User: The target is a prefoldin subunit from the Closterium peracerosum-strigosum-littorale complex: MATEATREAFVELQGRLLETDGKLKQVVGQEQACQVDIFTAKTTLDELQELPAETNVYQSIGEFVLQPLGDAKAWEEGKIKEAEATIASLQGSKKYLEKQMREVQSNFKELMEQLPASIPGITQAINGSASST

The starting binder is a nanobody: EVQLVESGGGLVQAGGSLRLSCAASGFTISAYIITWYRQAPGKEREWVAAINSRGNTPYADSVKGRFTISRDNSKNTVYLQMNSLKPEDTAVYYCNVKLIGLFSPPLDYWGQGTQVTVSS

Predicted starting complex, target first:
Amino acid sequence: MATEATREAFVELQGRLLETDGKLKQVVGQEQACQVDIFTAKTTLDELQELPAETNVYQSIGEFVLQPLGDAKAWEEGKIKEAEATIASLQGSKKYLEKQMREVQSNFKELMEQLPASIPGITQAINGSASST
Amino acid sequence: EVQLVESGGGLVQAGGSLRLSCAASGFTISAYIITWYRQAPGKEREWVAAINSRGNTPYADSVKGRFTISRDNSKNTVYLQMNSLKPEDTAVYYCNVKLIGLFSPPLDYWGQGTQVTVSS
Repeated sequence: MATEATREAFVELQGRLLETDGKLKQVVGQEQACQVDIFTAKTTLDELQELPAETNVYQSIGEFVLQPLGDAKAWEEGKIKEAEATIASLQGSKKYLEKQMREVQSNFKELMEQLPASIPGITQAINGSASST
Repeated sequence: EVQLVESGGGLVQAGGSLRLSCAASGFTISAYIITWYRQAPGKEREWVAAINSRGNTPYADSVKGRFTISRDNSKNTVYLQMNSLKPEDTAVYYCNVKLIGLFSPPLDYWGQGTQVTVSS
């Protein structure tokens, strides 16, 4: 009877661990996608700098559109700026989620010390959260 | 026809090494971004590493320091040297090219993949 409250707390912490881990992985994945976008845009800008100023080039802006070189460069620069702003926002979310993960993991460790008869697999879930970096 | 053929996958023990190859035909790899992705069972496809026309080579944080992407232009082939392999590196590895179309619409091509299995 006294362990029912402890068991309920354990189930809640497991739920929070899984939820927070899932959110953290999603944020890390979104950040990675933004980094790839920046790399691609910078590569495109490098290629555009080799062209004469009067050149028209295809640009993917929803559809493939022929544009003056200056407009194409401005669009790629805008994509970089937007992705950098998104990364900054994601890094804030990541920091918050990492703090929540540490708190949940700490609470798990305290609860596990009360129940040494072990719950298999929980330790692996806690240790697995660091792979998101 | 544009083709990408991955090879070099296999079964390896944790801590081991493998070198993947992405042999390209129908285009010159040195002019484009060649990217390695991987997909583990039940997971989304994950970006791993890329190499561009200037030789810049960004890596995913999960593989930095362990994986090296390189290119041999004479063989029109991109490589992924994978060291210090971990069970979580187990996946099908795909190479990808985006034909960035400064003078034509861009195209996106994928290889068929090569299986990498890292046993614990």

Which site are we discussing?

Advisor: The target's helical stretch from Gln32 to Glu50, and nearby strands bearing Val57, Tyr58 and Phe64. Both chains are numbered sequentially, without an antibody scheme. All structures and outcomes here are computed, and none is measured.

User: What happens with the binder mutations Ile33 to Val in CDR1, plus Arg54 to Lys and Pro58 to Gly in CDR2?

Advisor: The starting design has no dependable pose, so their original contacts are unknown. The variant ranks lower and is just as unsettled, leaving no structural explanation.

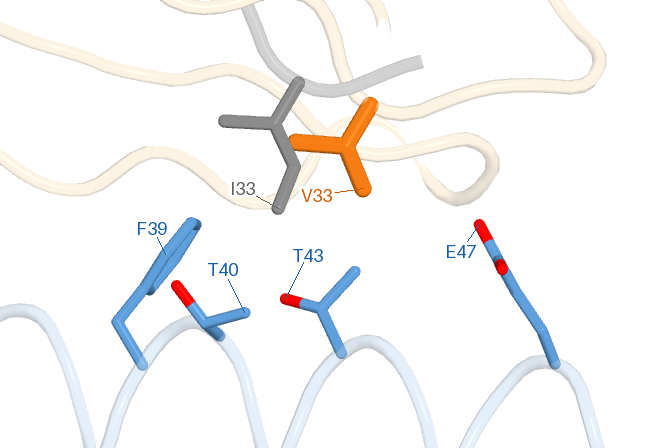
Ile33 to Val near target Phe39, Thr40, Thr43 and Glu47, with the old side chain gray, the new one orange and target residues blue. In every panel, a dashed line is a polar contact in that particular model; the text goes by what most predictions agree on, which may be fewer bonds.

User: And Pro106 to Val, in CDR3?

Advisor: This proline has no known partner either. The mutation is predicted to diminish binding, and no reliable pose emerges. Losing proline may loosen the loop.

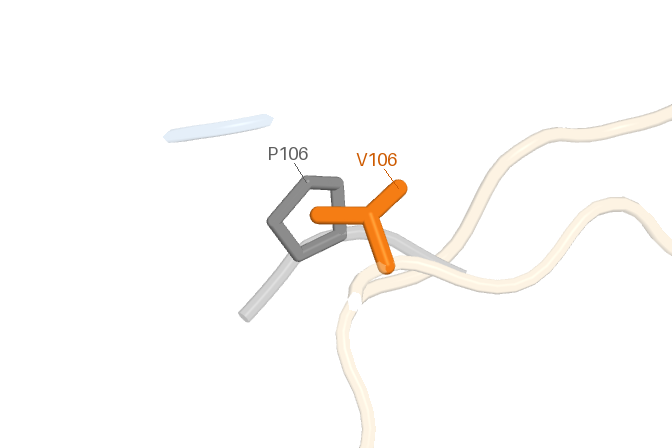
Pro106 to Val, with the old binder laid onto the new pose and no target residue close enough to draw.

User: What about Asn52 to Arg, in CDR2?

Advisor: With the asparagine's contacts unknown, the variant ranks lower. Its placement is too uncertain to show why.

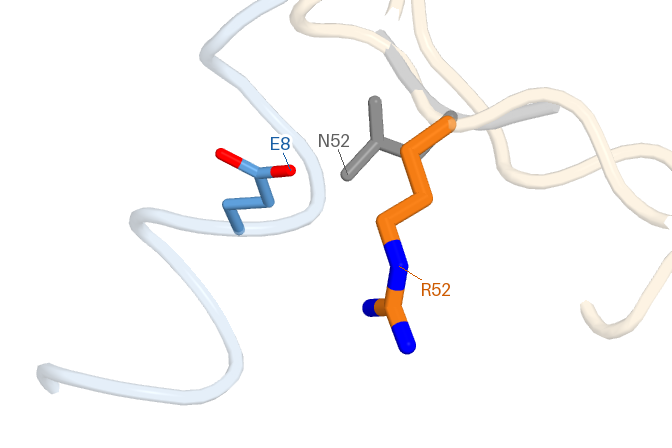
Asn52 to Arg near target Glu8, with the old binder laid onto the new pose.

User: Leu102 to Tyr, in CDR3?

Advisor: The leucine likewise has no established contacts. This variant is predicted to bind better and becomes the parent sequence. A pose now emerges: Tyr102 lies against target Thr44, Leu48, Val57, Tyr58, Gln59, Ala72 and Glu76, hydrogen bonds to Glu76, and pairs backbone to backbone with Tyr58. The ring probably anchors the loop between helix and strand.

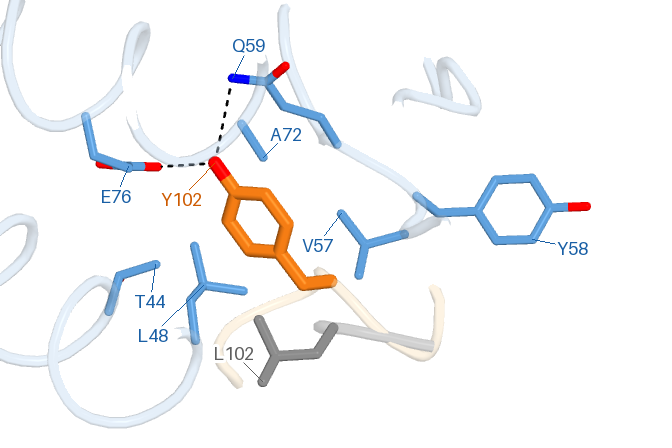
Leu102 to Tyr among target Thr44, Leu48, Val57, Tyr58, Gln59, Ala72 and Glu76.

User: How does Arg54 to Glu fare?

Advisor: The arginine rests on target Asp46, hydrogen bonds to its backbone and forms a salt bridge with Glu50. The variant ranks far lower and has no trustworthy pose. Those acidic neighbors would likely repel glutamate.

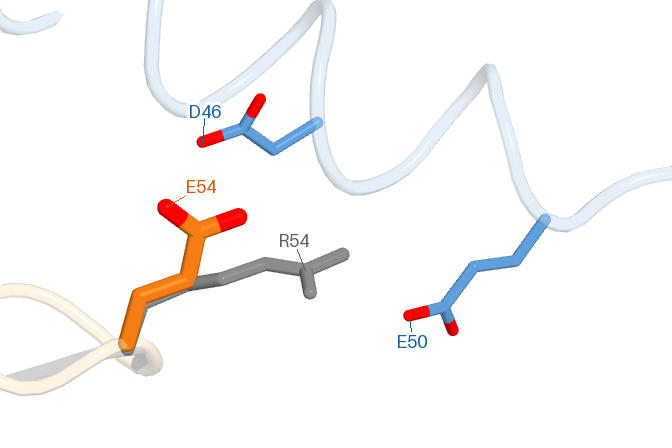
Arg54 to Glu beside target Asp46 and Glu50, with the variant laid onto the parent's pose.

User: And Arg54 to Lys?

Advisor: Starting from those same contacts, predicted binding is about unchanged, and the parent keeps arginine. Lysine retains the Asp46 packing and Glu50 salt bridge without the backbone hydrogen bond, while binder Tyr102 gains a bond to target Ala72's backbone. Positive charge seems to be what counts.

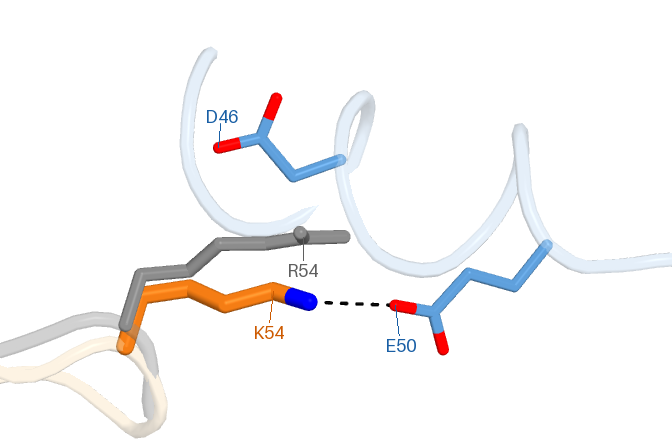
Arg54 to Lys beside target Asp46 and Glu50.

User: What about Ser53 to Met in CDR2, with Phe103 to Ile and Pro105 to Leu in CDR3?

Advisor: Ser53 grazes target Thr43 and Glu47, Phe103 sits on Leu51, and Pro105 on Phe64. The variant is predicted to bind much worse, and its pose becomes unreliable. CDR3's hydrophobic fit may suffer, but no single mutation can be blamed.

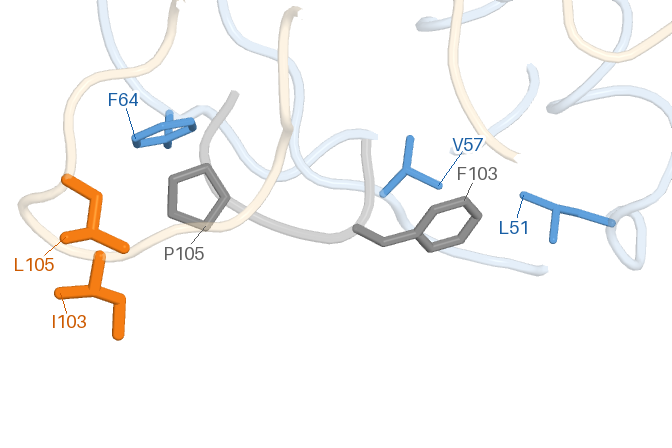
Phe103 to Ile and Pro105 to Leu near target Leu51, Val57 and Phe64, with the variant laid onto the parent's pose.

User: Ala50 to Val in CDR2, with Ile100 to Leu and Phe103 to Met in CDR3?

Advisor: These residues meet target Phe39, Thr44 and Leu51, respectively. Together the mutations are predicted to diminish binding sharply, leaving no clear pose. All stay hydrophobic, which suggests that shape matters at one or more of these positions.

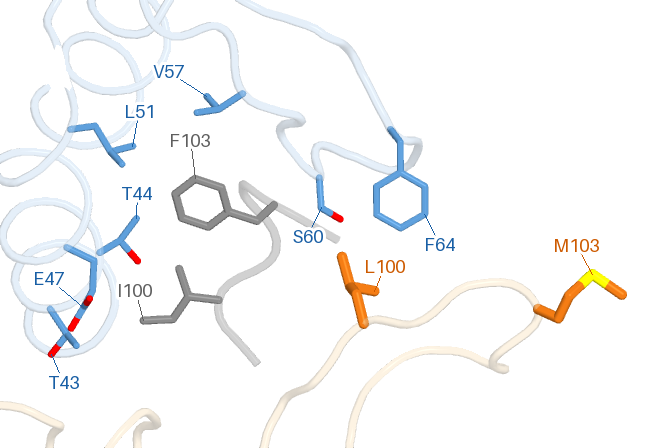
Phe103 to Met and Ile100 to Leu near target Thr43, Thr44, Glu47, Leu51, Val57 and Phe64, with the variant laid onto the parent's pose.

User: What does Tyr102 to Ala do?

Advisor: The tyrosine spans the patch from target Thr44 and Leu48 to Glu76. The variant ranks lower and loses its defined pose, probably because a methyl group cannot fill that space.

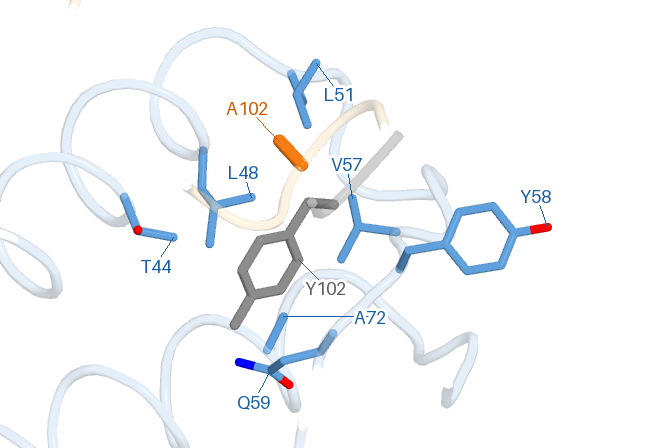
Tyr102 to Ala among target Thr44, Leu48, Leu51, Val57, Tyr58, Gln59 and Ala72.

User: And next door, Gly101 to Val?

Advisor: The glycine only brushes target Tyr58. Valine is predicted to bind worse, with no settled pose. So slight a contact explains little, though the loop may need glycine's backbone freedom.

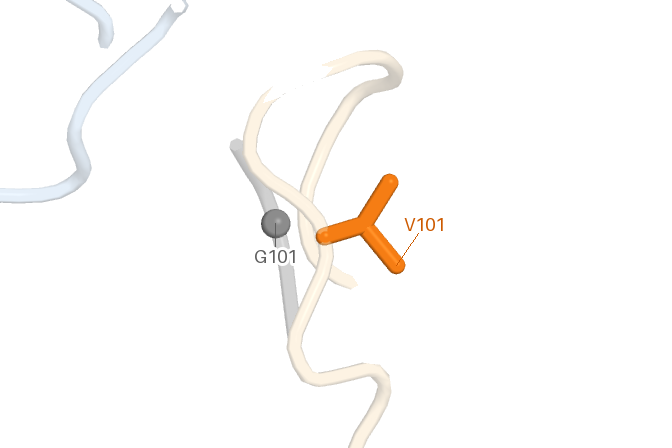
Gly101 to Val, with no target residue close enough to draw.

User: Suppose Ile33 to Val, Arg54 to Lys and Tyr102 to Leu come together?

Advisor: Ile33 lies across target Phe39, Thr40 and Thr43, Arg54 engages Asp46 and Glu50, and Tyr102 bridges helix and strand. This variant ranks far lower and cannot be placed confidently. Lysine alone is tolerated, so suspicion falls on the other mutations or the combination.

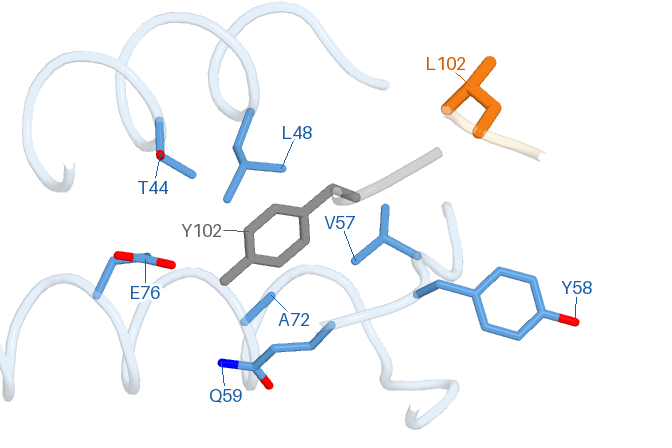
Tyr102 to Leu near target Thr44, Leu48, Val57, Tyr58 and Glu76, with the variant laid onto the parent's pose.

User: What about the binder's Pro58 to Met?

Advisor: The proline touches only target Phe39. The mutation is predicted to boost binding and joins Tyr102 in the parent sequence. Met58 keeps Phe39 and reaches Gln35 and Val36, although binder Ala50 loses touch with Phe39. The longer, flexible side chain probably covers more of the helix's nonpolar surface.

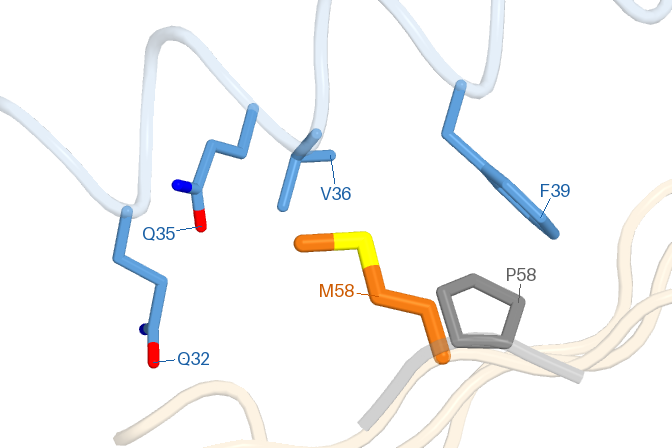
Pro58 to Met beside target Gln32, Gln35, Val36 and Phe39.

User: Asn56 to Thr, also in CDR2?

Advisor: The asparagine skims target Phe39. The variant ranks about level, so the parent stands. Thr56 and binder Ala50 both settle against Phe39, but binder Tyr102 and Phe103 lose packing on target Tyr58 and Val57, respectively. Gains and losses may cancel.

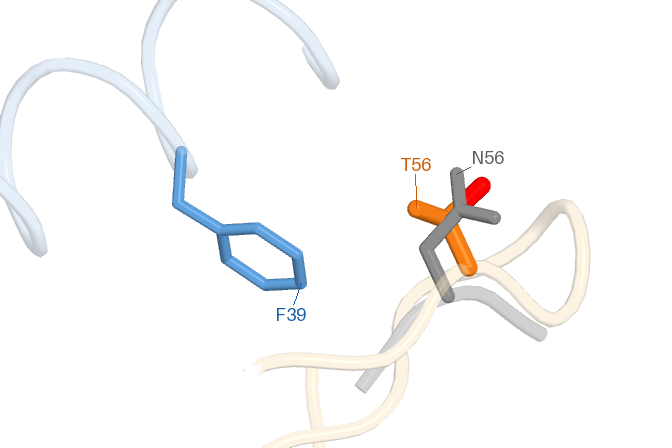
Asn56 to Thr beside target Phe39.

User: How does Tyr102 to Ala fare with Met58 present?

Advisor: The tyrosine still holds its broad patch and its hydrogen bonds to target Tyr58 and Glu76. Alanine is predicted to bind far worse. A pose survives, but Ala102 touches only Leu48 and Val57, both bonds disappear, and binder Phe103 leaves Val57. Again, the position appears to need bulk.

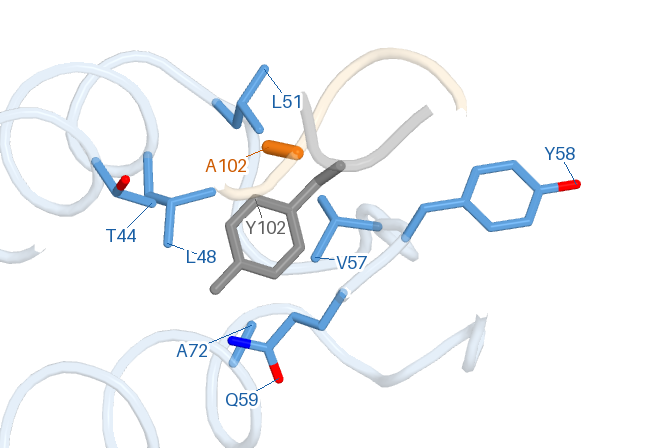
Tyr102 to Ala near target Thr44, Leu48, Leu51, Val57, Tyr58, Gln59 and Ala72.

User: And Ile29 to Ser in CDR1, with Ser53 to Asn and Tyr102 to Leu?

Advisor: Ile29 has no stable target contact, Ser53 now hydrogen bonds to target Glu47, and Tyr102 sits as before. The variant ranks higher and becomes the parent sequence.

Ser29 makes no lasting contact, and Asn53 keeps the Glu47 bond. Leu102 nestles against target Glu47 and Leu48, preserving the backbone pairing with Tyr58. Binder Ala31 gains packing on Glu47, and framework Trp47 gains hydrogen bonds with target Gln32. No mutation can be credited alone. Since leucine also appears in poorer variants, its suitability probably depends on the rest of the binder.

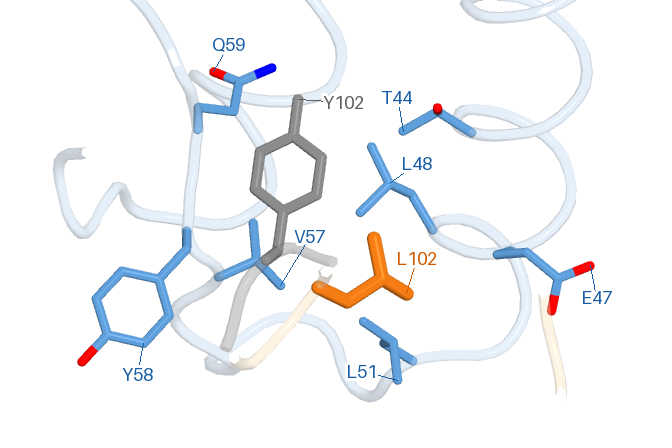
Tyr102 to Leu among target Thr44, Glu47, Leu48, Leu51, Val57, Tyr58 and Gln59.

User: What about Asn52 to Arg, Asn53 to Glu and Phe103 to Trp?

Advisor: Asn52 rests on target Phe39 and Thr43 and hydrogen bonds to the latter, Asn53 bonds to Glu47, and Phe103 covers Leu51, Thr55 and Val57. The variant is predicted to bind much worse and adopts a different pose. Arg52 now touches Thr40, hydrogen bonds to Thr44 and forms a salt bridge with Glu76. Glu53 has no steady partner, and Trp103 just grazes Phe39. Crowding or repulsion from Glu47 could be responsible, but the effects cannot be separated.

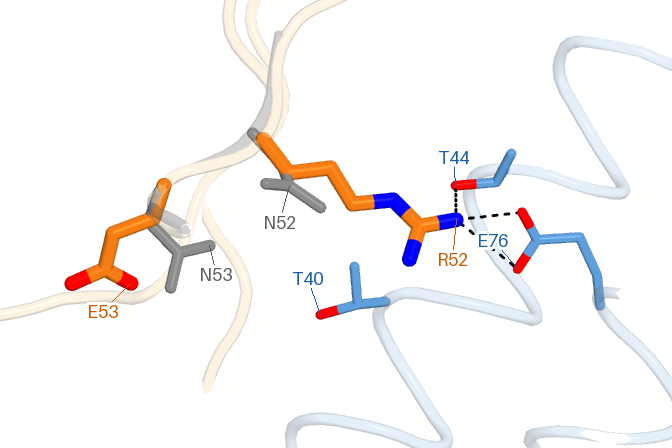
Asn52 to Arg and Asn53 to Glu with target Thr40, Thr44 and Glu76, the old binder laid onto the new pose.

User: Which design comes out best overall?

Advisor: The one carrying Ile29 to Ser, Ser53 to Asn and Pro58 to Met, with position 102 back at leucine: EVQLVESGGGLVQAGGSLRLSCAASGFTSSAYIITWYRQAPGKEREWVAAINNRGNTMYADSVKGRFTISRDNSKNTVYLQMNSLKPEDTAVYYCNVKLIGLFSPPLDYWGQGTQVTVSS

It ranks far higher than the start, and its predicted interface is moderately confident.

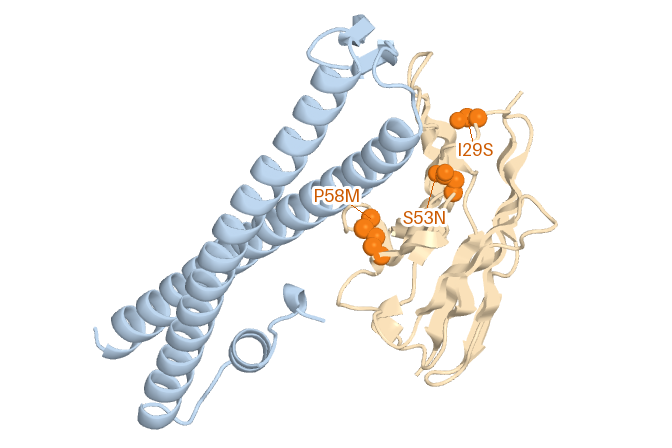
The final complex, with the target pale blue, the binder pale orange and side chains that differ from the start as orange spheres.

User: So what does this target want from a binder?

Advisor: The predictions favor nonpolar cover for the target helix from Gln35 to Thr44, supplied by binder Ile33, Trp47, Ala50, Ile100 and especially Met58. Toward the helix's acidic end, they favor a positive side chain at binder 54 facing Asp46 and Glu50, with small, neutral hydrogen bonders at 52 and 53 for Thr43 and Glu47.

In CDR3, they favor tyrosine or, in the right context, leucine at 102, packed on target Leu48 and backbone-paired with Tyr58. The best design also keeps Phe103 on target Leu51 and Val57, and Pro105 and Pro106 on Phe64.

They disfavor glutamate at binder 54, alanine at 102, valine at 101 or 106, and arginine at 52. Replacing Ile33, Ile100, Phe103 or Pro105 also looks risky, though that evidence comes only from combined mutations.